# Nanobody mutations against ribosomal protein uL29

The target is the bacterial large ribosomal subunit protein uL29: MKLTAKELREFTDKELEQKLYELKEELFNLNFRKVTSHLEDTSVIKKTKKNIARVLTVMRERELEEVNSEKE

The starting nanobody, numbered sequentially along its chain, is: QVQLVESGGGLVQAGDSLRLSCAASGRIFRIVATGWFRQALGKEREFVAVILWGSGKLYYTDSVKGRFTISRDNAKNTVYLQMNSLKPEDTAVYYCARQSLDSRPKDTPVGGFDYWGQGTQVTVSS

Predicted structure:
């Protein structure tokens, strides 16, 4: 499933964290299935990695905004 | 800082059991998975068992299925590896490892484990 940064920016910090947990657990399962030859379509691994990166990007943007606010 | 300390290793005979413990000290945040790896002399470190922290799903390498059991005690912040019916080929240094929420995604089953203990020796004599 593709997640957009626009959609993710509507998530709360807690929702982003929960989504990241879900995606990382999914990635572990997919990697396990890949090495045991029980995964027919490995493109889902790449898609999951991209979704993880998108979530991390949004979380990082929010961290930088918080740091800048504290400097003021 | 999270520190992982393994214990419970030792010298045993084939057929014996051991229980390894992995205690985490320090502040523990955002855990995705905890697992056990082992490295025999002259070999690469290999995956043994993993527990996913959120779902509780368990994964084992084929050579230990039915003999080893990973479990956790959230109250003590401890993960265990119960090792039954030990064989000489189980001889290795056993490492505890944790995958944090912030780790980079990898293409291996154990990718992204970024906290490691110092290891405990398990030696199984025939």
């Amino acid at each position: 499933m593709k997640l957009t940064a626009k959609e993710l920016r509507e998530f709360t910090d807690k929702e982003l964290e929960q989504k990241l947990y879900e995606l990382k657990e999914e990635l572990f399962n997919l990697n396990f299935r890949k090495v045991t030859s029980h995964l027919e379509d490995t493109s889902v691994i790449k898609k999951t990695k991209k979704n993880i990166a998108r979530v991390l990007t949004v979380m990082r943007e929010r961290e930088l905004e918080e740091v800048n606010s504290e400097k003021e | 800082q999270v520190q992982l300390v393994e214990s419970g290793g030792g010298l045993v005979q084939a057929g014996d059991s051991l229980r390894l413990s992995c205690a985490a000290s320090g502040r523990i945040f955002r855990i995705v998975a905890t697992g056990w790896f082992r490295q025999a002399l002259g070999k690469e470190r290999e995956f043994v068992a993993v527990i996913l922290w959120g779902s509780g799903k368990l994964y084992y390498t084929d050579s230990v299925k039915g003999r080893f059991t990973i479990s956790r005690d959230n109250a003590k912040n401890t993960v265990y590896l119960q090792m039954n019916s030990l064989k000489p080929e189980d001889t290795a240094v056993y490492y505890c490892a944790r995958q944090s929420l912030d780790s980079r995604p990898k293409d291996t089953p154990v990718g992204g484990f970024d906290y490691w203990g110092q290891g405990t020796q398990v030696t199984v004599s025939s």

All structures and binding effects described here are computed predictions, not experimental observations.

1. Ser100Arg changes a CDR3 residue of the nanobody whose backbone hydrogen-bonds to target Lys24. Predicted binding is essentially unchanged, and the starting sequence remains the working design. Arginine keeps the bond and adds no contact, which suggests that the main chain does the work here.

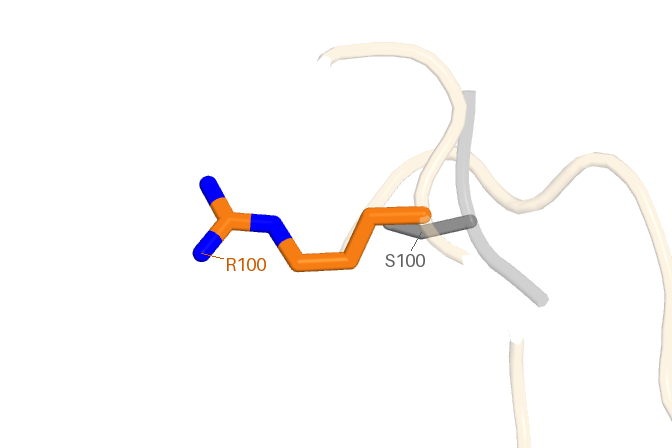
Ser100Arg, with the old side chain in gray and the new one in orange; target residues, blue in these close-ups, are too distant to appear here. Dashes in these pictures mark polar contacts in a single prediction; some don't hold up in repeat predictions, and the text doesn't count them.

2. Leu52Val shortens a CDR2 side chain that rests against target Glu25 and Phe28. The mutation is predicted to weaken binding, so leucine stays. Valine reaches Glu25 but not Phe28, and nanobody Gly54 and Ser55 lose their backbone hydrogen bonds to Glu25. The longer leucine probably both covers the aromatic ring and positions the neighboring loop.

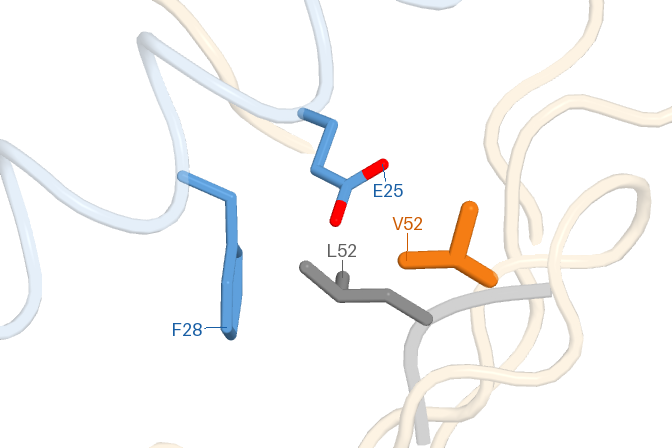
Leu52Val beside target Glu25 and Phe28.

3. Tyr59Lys replaces a CDR2 ring that lies against target Phe28 and Phe32 and hydrogen-bonds to Asn29. This design is predicted to bind more weakly and is set aside. It yields no reliable bound structure, but a flexible, charged chain is plausibly a poor partner for the phenylalanines.

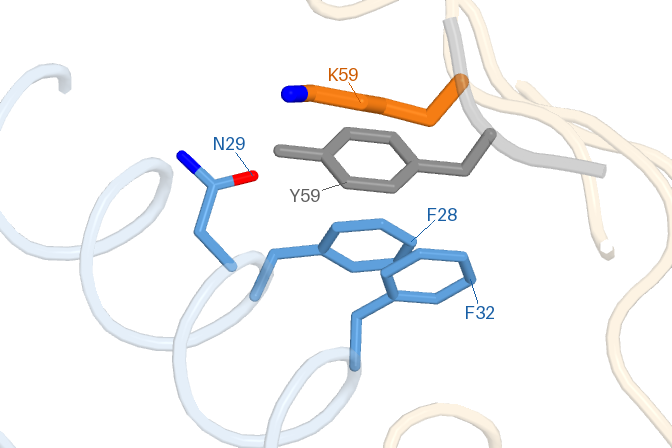
Tyr59Lys with target Phe28, Asn29 and Phe32.

4. Tyr59Gly removes the same side chain altogether, and with it the means of touching target Phe28, Asn29 and Phe32. Weaker binding is predicted, and tyrosine is retained. The placement of the nanobody is again uncertain; glycine presumably leaves the aromatic patch uncovered and may loosen the backbone.

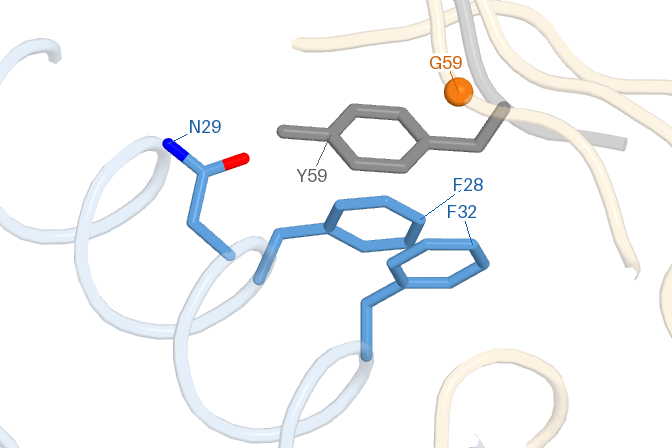
Tyr59Gly with target Phe28, Asn29 and Phe32.

5. Arg30Tyr+Tyr59Met alters both the CDR1 arginine that forms a salt bridge with target Glu17 and the tyrosine that meets Phe28, Asn29 and Phe32. The pair is predicted to weaken binding and is dropped. No dependable binding geometry emerges. Loss of the charge at position 30, the ring at position 59, or both could be responsible.

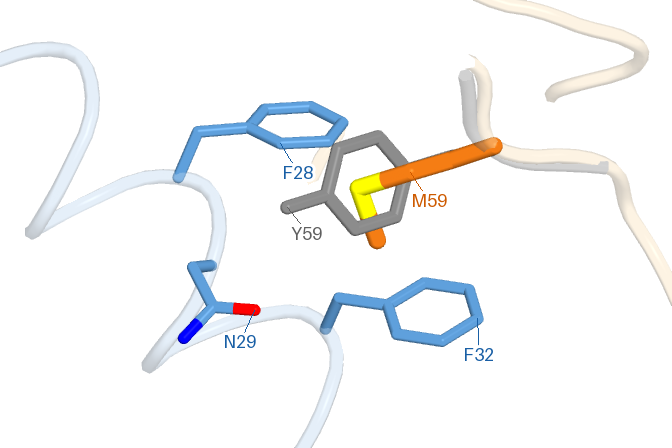
Tyr59Met, overlaid on the earlier design's pose, with target Phe28, Asn29 and Phe32.

6. Arg104Tyr exchanges a CDR3 residue that only grazes target Lys24. The design is predicted to bind about as well as the working design, which stands. Tyrosine finds no lasting contact, so this side chain appears peripheral to recognition.

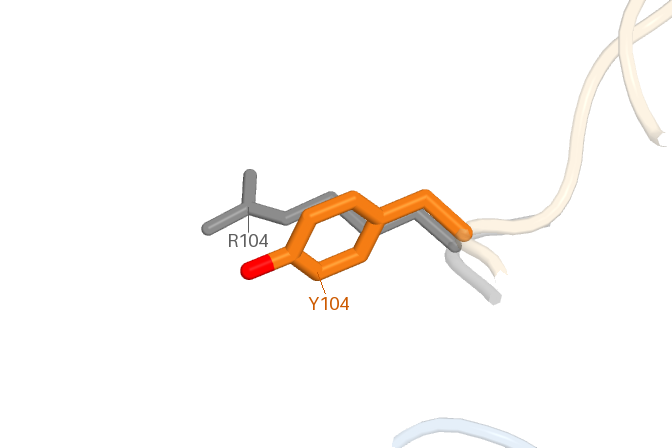
Arg104Tyr, with no target residue near enough to be drawn.

7. Tyr59Phe takes the hydroxyl off the ring that contacts target Phe28 and Phe32 and hydrogen-bonds to Asn29. Predicted binding hardly moves, and the mutation is not adopted. Phenylalanine sits against all these residues without the hydrogen bond, implying that the ring matters more than its hydroxyl.

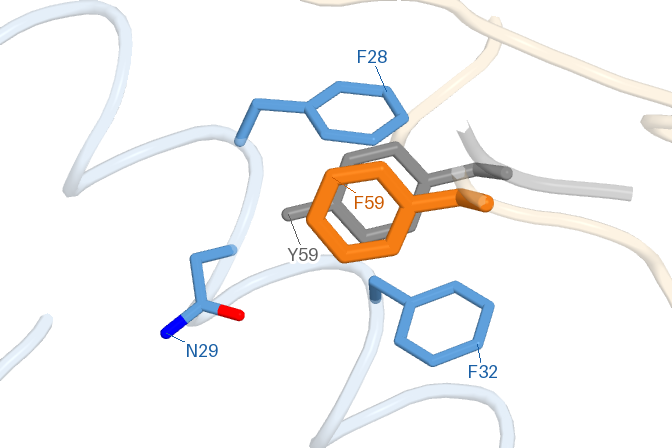
Tyr59Phe with target Phe28, Asn29 and Phe32.

8. Tyr59Asn puts a small amide in place of the ring that spans target Phe28, Asn29 and Phe32. The resulting design is predicted to bind more weakly and is discarded. Its bound position cannot be assigned with confidence. Hydrogen-bonding capacity alone seems unable to replace a broad aromatic face.

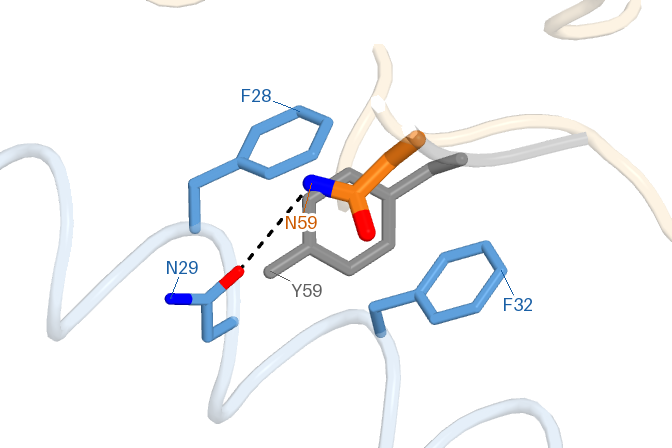
Tyr59Asn with target Phe28, Asn29 and Phe32.

9. Lys106Ser changes a CDR3 residue that hydrogen-bonds through its backbone to target Asn31. The mutation is predicted to strengthen binding and enters the working design. Serine preserves the bond, and elsewhere nanobody framework residue Phe47 gains contact with target Phe28. The local contacts do not explain the gain, although shedding a positive charge may help near a lysine-rich target surface.

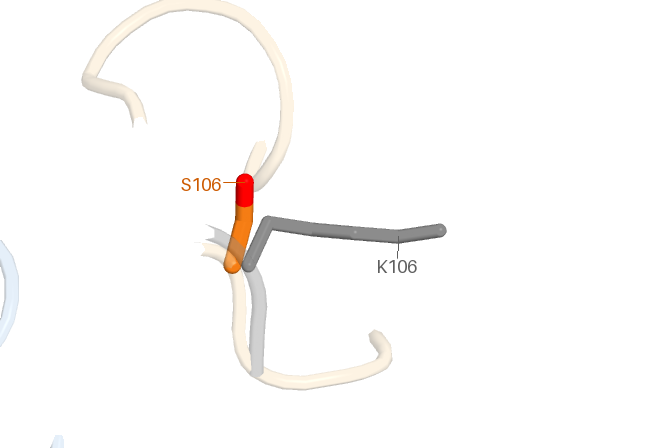
Lys106Ser, with no target residue within drawing range.

10. Gly54Ile+Gln99Glu combines a mutation in CDR2, where glycine makes a backbone hydrogen bond to target Glu25, with one in CDR3, where glutamine brushes Lys24. This design is predicted to bind more tightly, and both mutations are carried forward. Ile54 keeps the backbone bond and adds nonpolar contact with target Tyr21, while Glu99 lies against Lys24 and forms a salt bridge with it. Either the added packing or the charge pairing could account for the gain, since neither is tested alone.

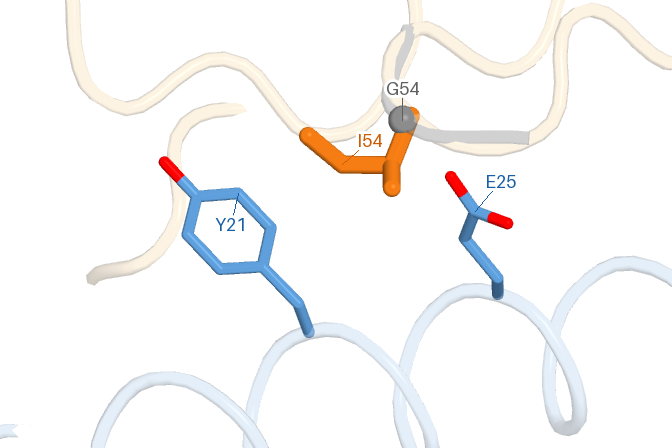
Gly54Ile beside target Tyr21 and Glu25.

11. Pro109Ile replaces a CDR3 proline that, in the working design, touches target Phe28, Asn31 and Val35. Tighter binding is predicted, and this becomes the working design. Isoleucine holds Phe28 and Asn31 and trades Val35 for Phe32. Elsewhere, nanobody Phe47 loses contact with target Phe28, Tyr59 stops packing against Asn29, and Asp107 loses its salt bridge to Lys49. A branched hydrocarbon fitted against both phenylalanines apparently outweighs these losses.

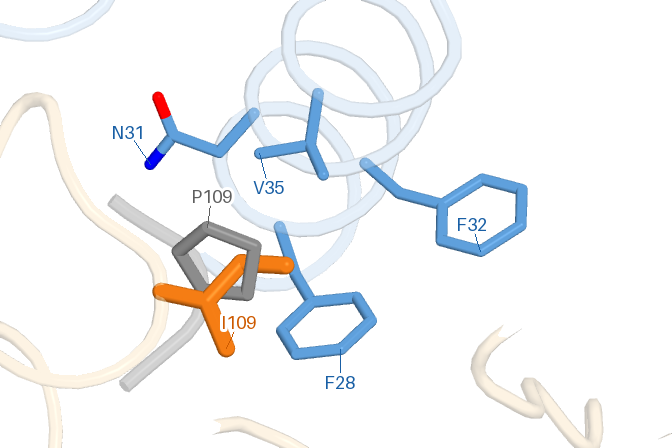
Pro109Ile among target Phe28, Asn31, Phe32 and Val35.

12. Lys57Arg swaps one basic side chain for another at a CDR2 position with no persistent target contact. The effect on predicted binding is negligible, so lysine stays. Arginine just reaches target Asn29, probably too lightly to matter.

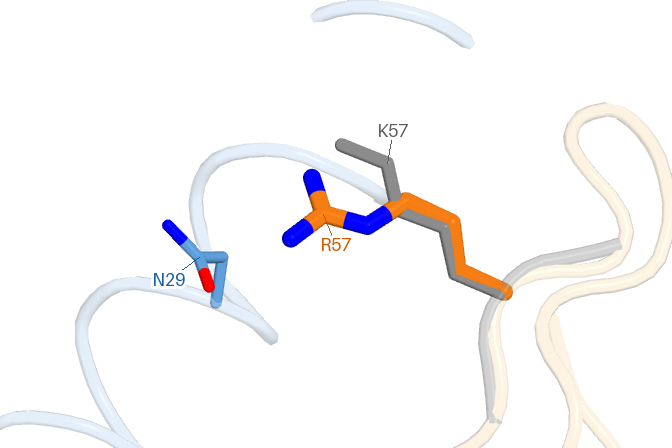
Lys57Arg near target Asn29.

13. Asp107Ser removes the charge from a CDR3 residue whose backbone now hydrogen-bonds to target Lys34. The design is predicted to bind much as before and is not taken forward. Serine retains that bond and adds a hydrogen bond to target Lys49, which may simply offset the loss of a negative charge near these lysines.

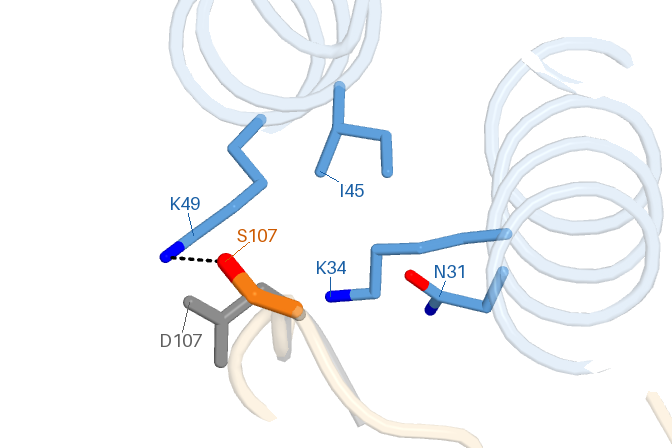
Asp107Ser with target Asn31, Lys34, Ile45 and Lys49.

14. Ile31Tyr enlarges a CDR1 residue in glancing contact with target Tyr21. No appreciable change in binding is predicted, and isoleucine is kept. The new ring also only skims Tyr21. Nanobody Trp53 comes to rest against that target residue, but seemingly to no net benefit.

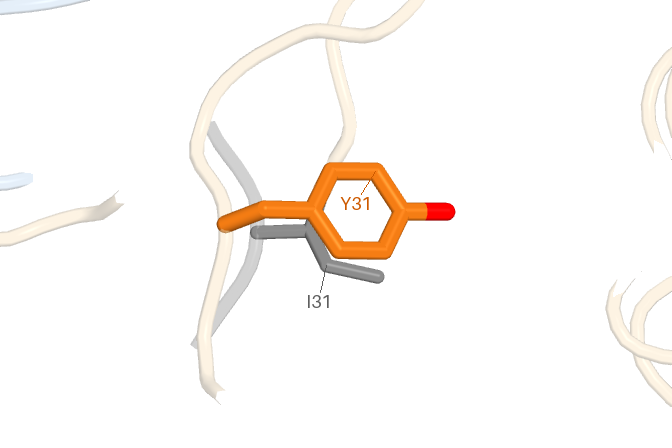
Ile31Tyr, with no target residue close enough to show.

15. Tyr59His places a smaller, more polar ring at the position that covers target Phe28 and Phe32 and hydrogen-bonds to Asn29. Predicted binding stays level, leaving the working design as it is. Histidine reproduces these interactions, and nanobody Phe47 regains contact with target Phe28. A flat aromatic ring appears to be the feature shared by the residues tolerated here.

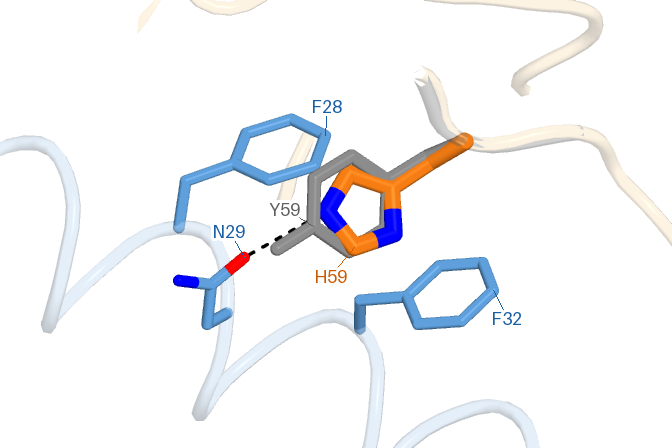
Tyr59His with target Phe28, Asn29 and Phe32.

16. Ser106His introduces a ring at the CDR3 position whose backbone bonds to target Asn31. The mutation is predicted neither to strengthen nor to weaken binding, and serine remains. The backbone bond persists. Histidine, like serine, is mostly uncharged, consistent with the idea that lysine's charge is a liability here.

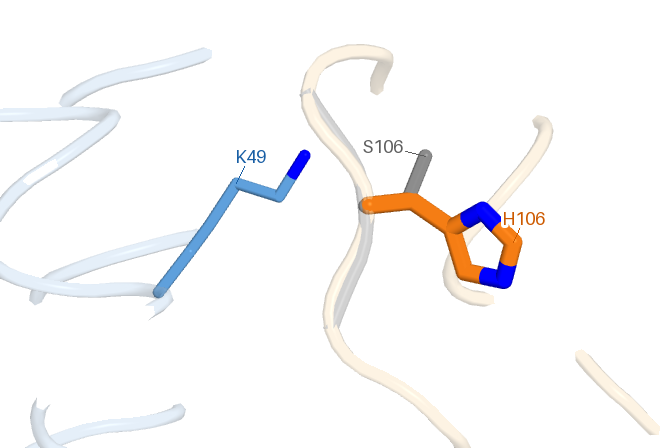
Ser106His near target Lys49.

17. Tyr59Phe, now made in the updated working design, again deletes the hydroxyl from the ring that meets target Phe28, Asn29 and Phe32. Binding is predicted to be about the same, and tyrosine stays. Phenylalanine keeps Phe28 and Phe32 but no longer engages Asn29, further evidence that aromatic packing is the main contribution.

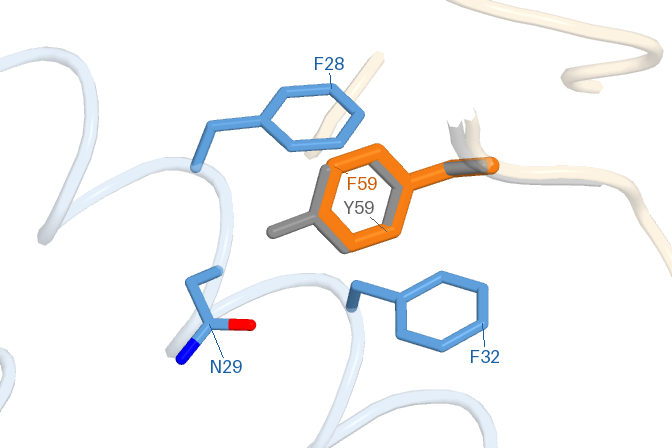
Tyr59Phe in the updated working design, with target Phe28, Asn29 and Phe32.

18. Ser106Trp installs a bulky indole on the residue that makes the backbone hydrogen bond to target Asn31. This mutation is predicted to weaken binding and is not kept. The bond survives, so the contacts offer no direct explanation. Tryptophan may be too large or too hydrophobic for a site that accepts serine and histidine.

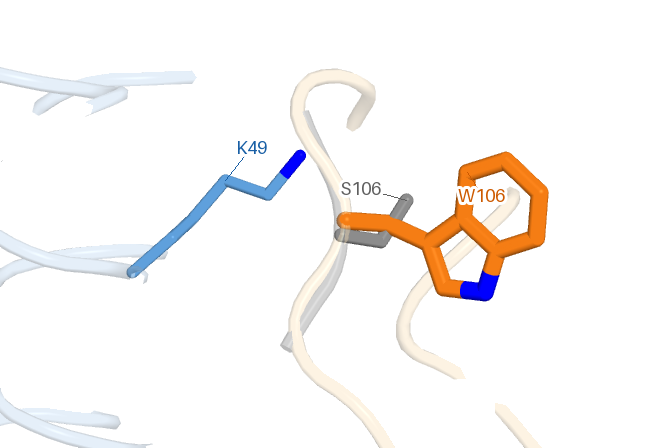
Ser106Trp near target Lys49.

19. Thr108Ser removes a methyl group from a CDR3 residue that lightly touches target Asn31. The design is predicted to bind comparably, and threonine is retained. Serine makes the same marginal contact, so the methyl group probably contributes little.

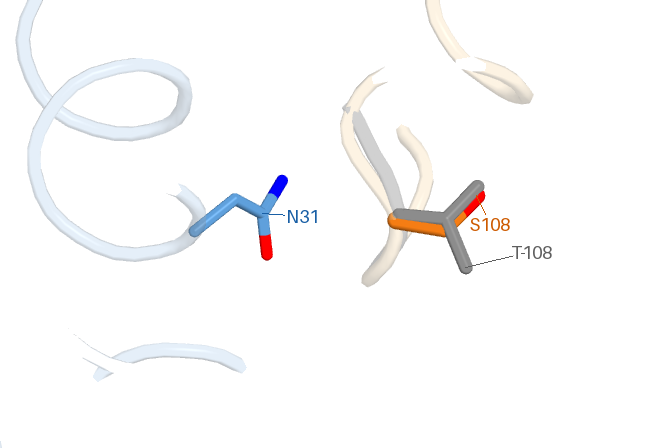
Thr108Ser beside target Asn31.

The best design overall is design 11, which carries Gly54Ile+Gln99Glu+Lys106Ser+Pro109Ile. It is predicted to bind far more tightly than the starting nanobody, although its modelled interface is only moderately certain.

Its sequence is: QVQLVESGGGLVQAGDSLRLSCAASGRIFRIVATGWFRQALGKEREFVAVILWISGKLYYTDSVKGRFTISRDNAKNTVYLQMNSLKPEDTAVYYCARESLDSRPSDTIVGGFDYWGQGTQVTVSS

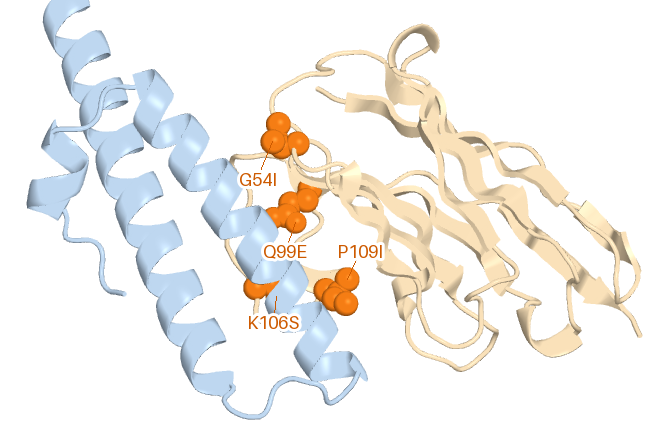
The final complex, with the target in pale blue, the nanobody in pale orange and the side chains that differ from the start as orange spheres.

The predictions favor a binder that covers the helical patch formed by target Phe28 and Phe32 with nonpolar and aromatic side chains. Nanobody Phe47, Val50, Leu52, Tyr59, Ile109 and Phe113 share this task. Position 59 calls for a ring, with tyrosine, phenylalanine and histidine serving about equally. Leucine is preferred to valine at 52, and isoleucine to proline at 109. Nearby, target Tyr21 is covered by nanobody Val32, Ile54 and Leu101, while nanobody Pro105 rests on target Lys49 and Ile52.

Around this packing, the modelled interface pairs opposite charges: nanobody Arg30 with target Glu17, and Glu99 with Lys24. Glu99 and Ile54 are supported only as a combination. Backbone hydrogen bonds tie nanobody positions 54 and 55 to target Glu25, positions 100, 101 and 103 to Lys24, position 106 to Asn31 and position 107 to Lys34. At 106, a small or medium-sized uncharged polar residue is favored, while the mutations tried at 31, 57, 100, 104, 107 and 108 make little predicted difference. The predictions argue against shortening Leu52, replacing the ring at 59 with a small or charged residue, and placing lysine or tryptophan at 106.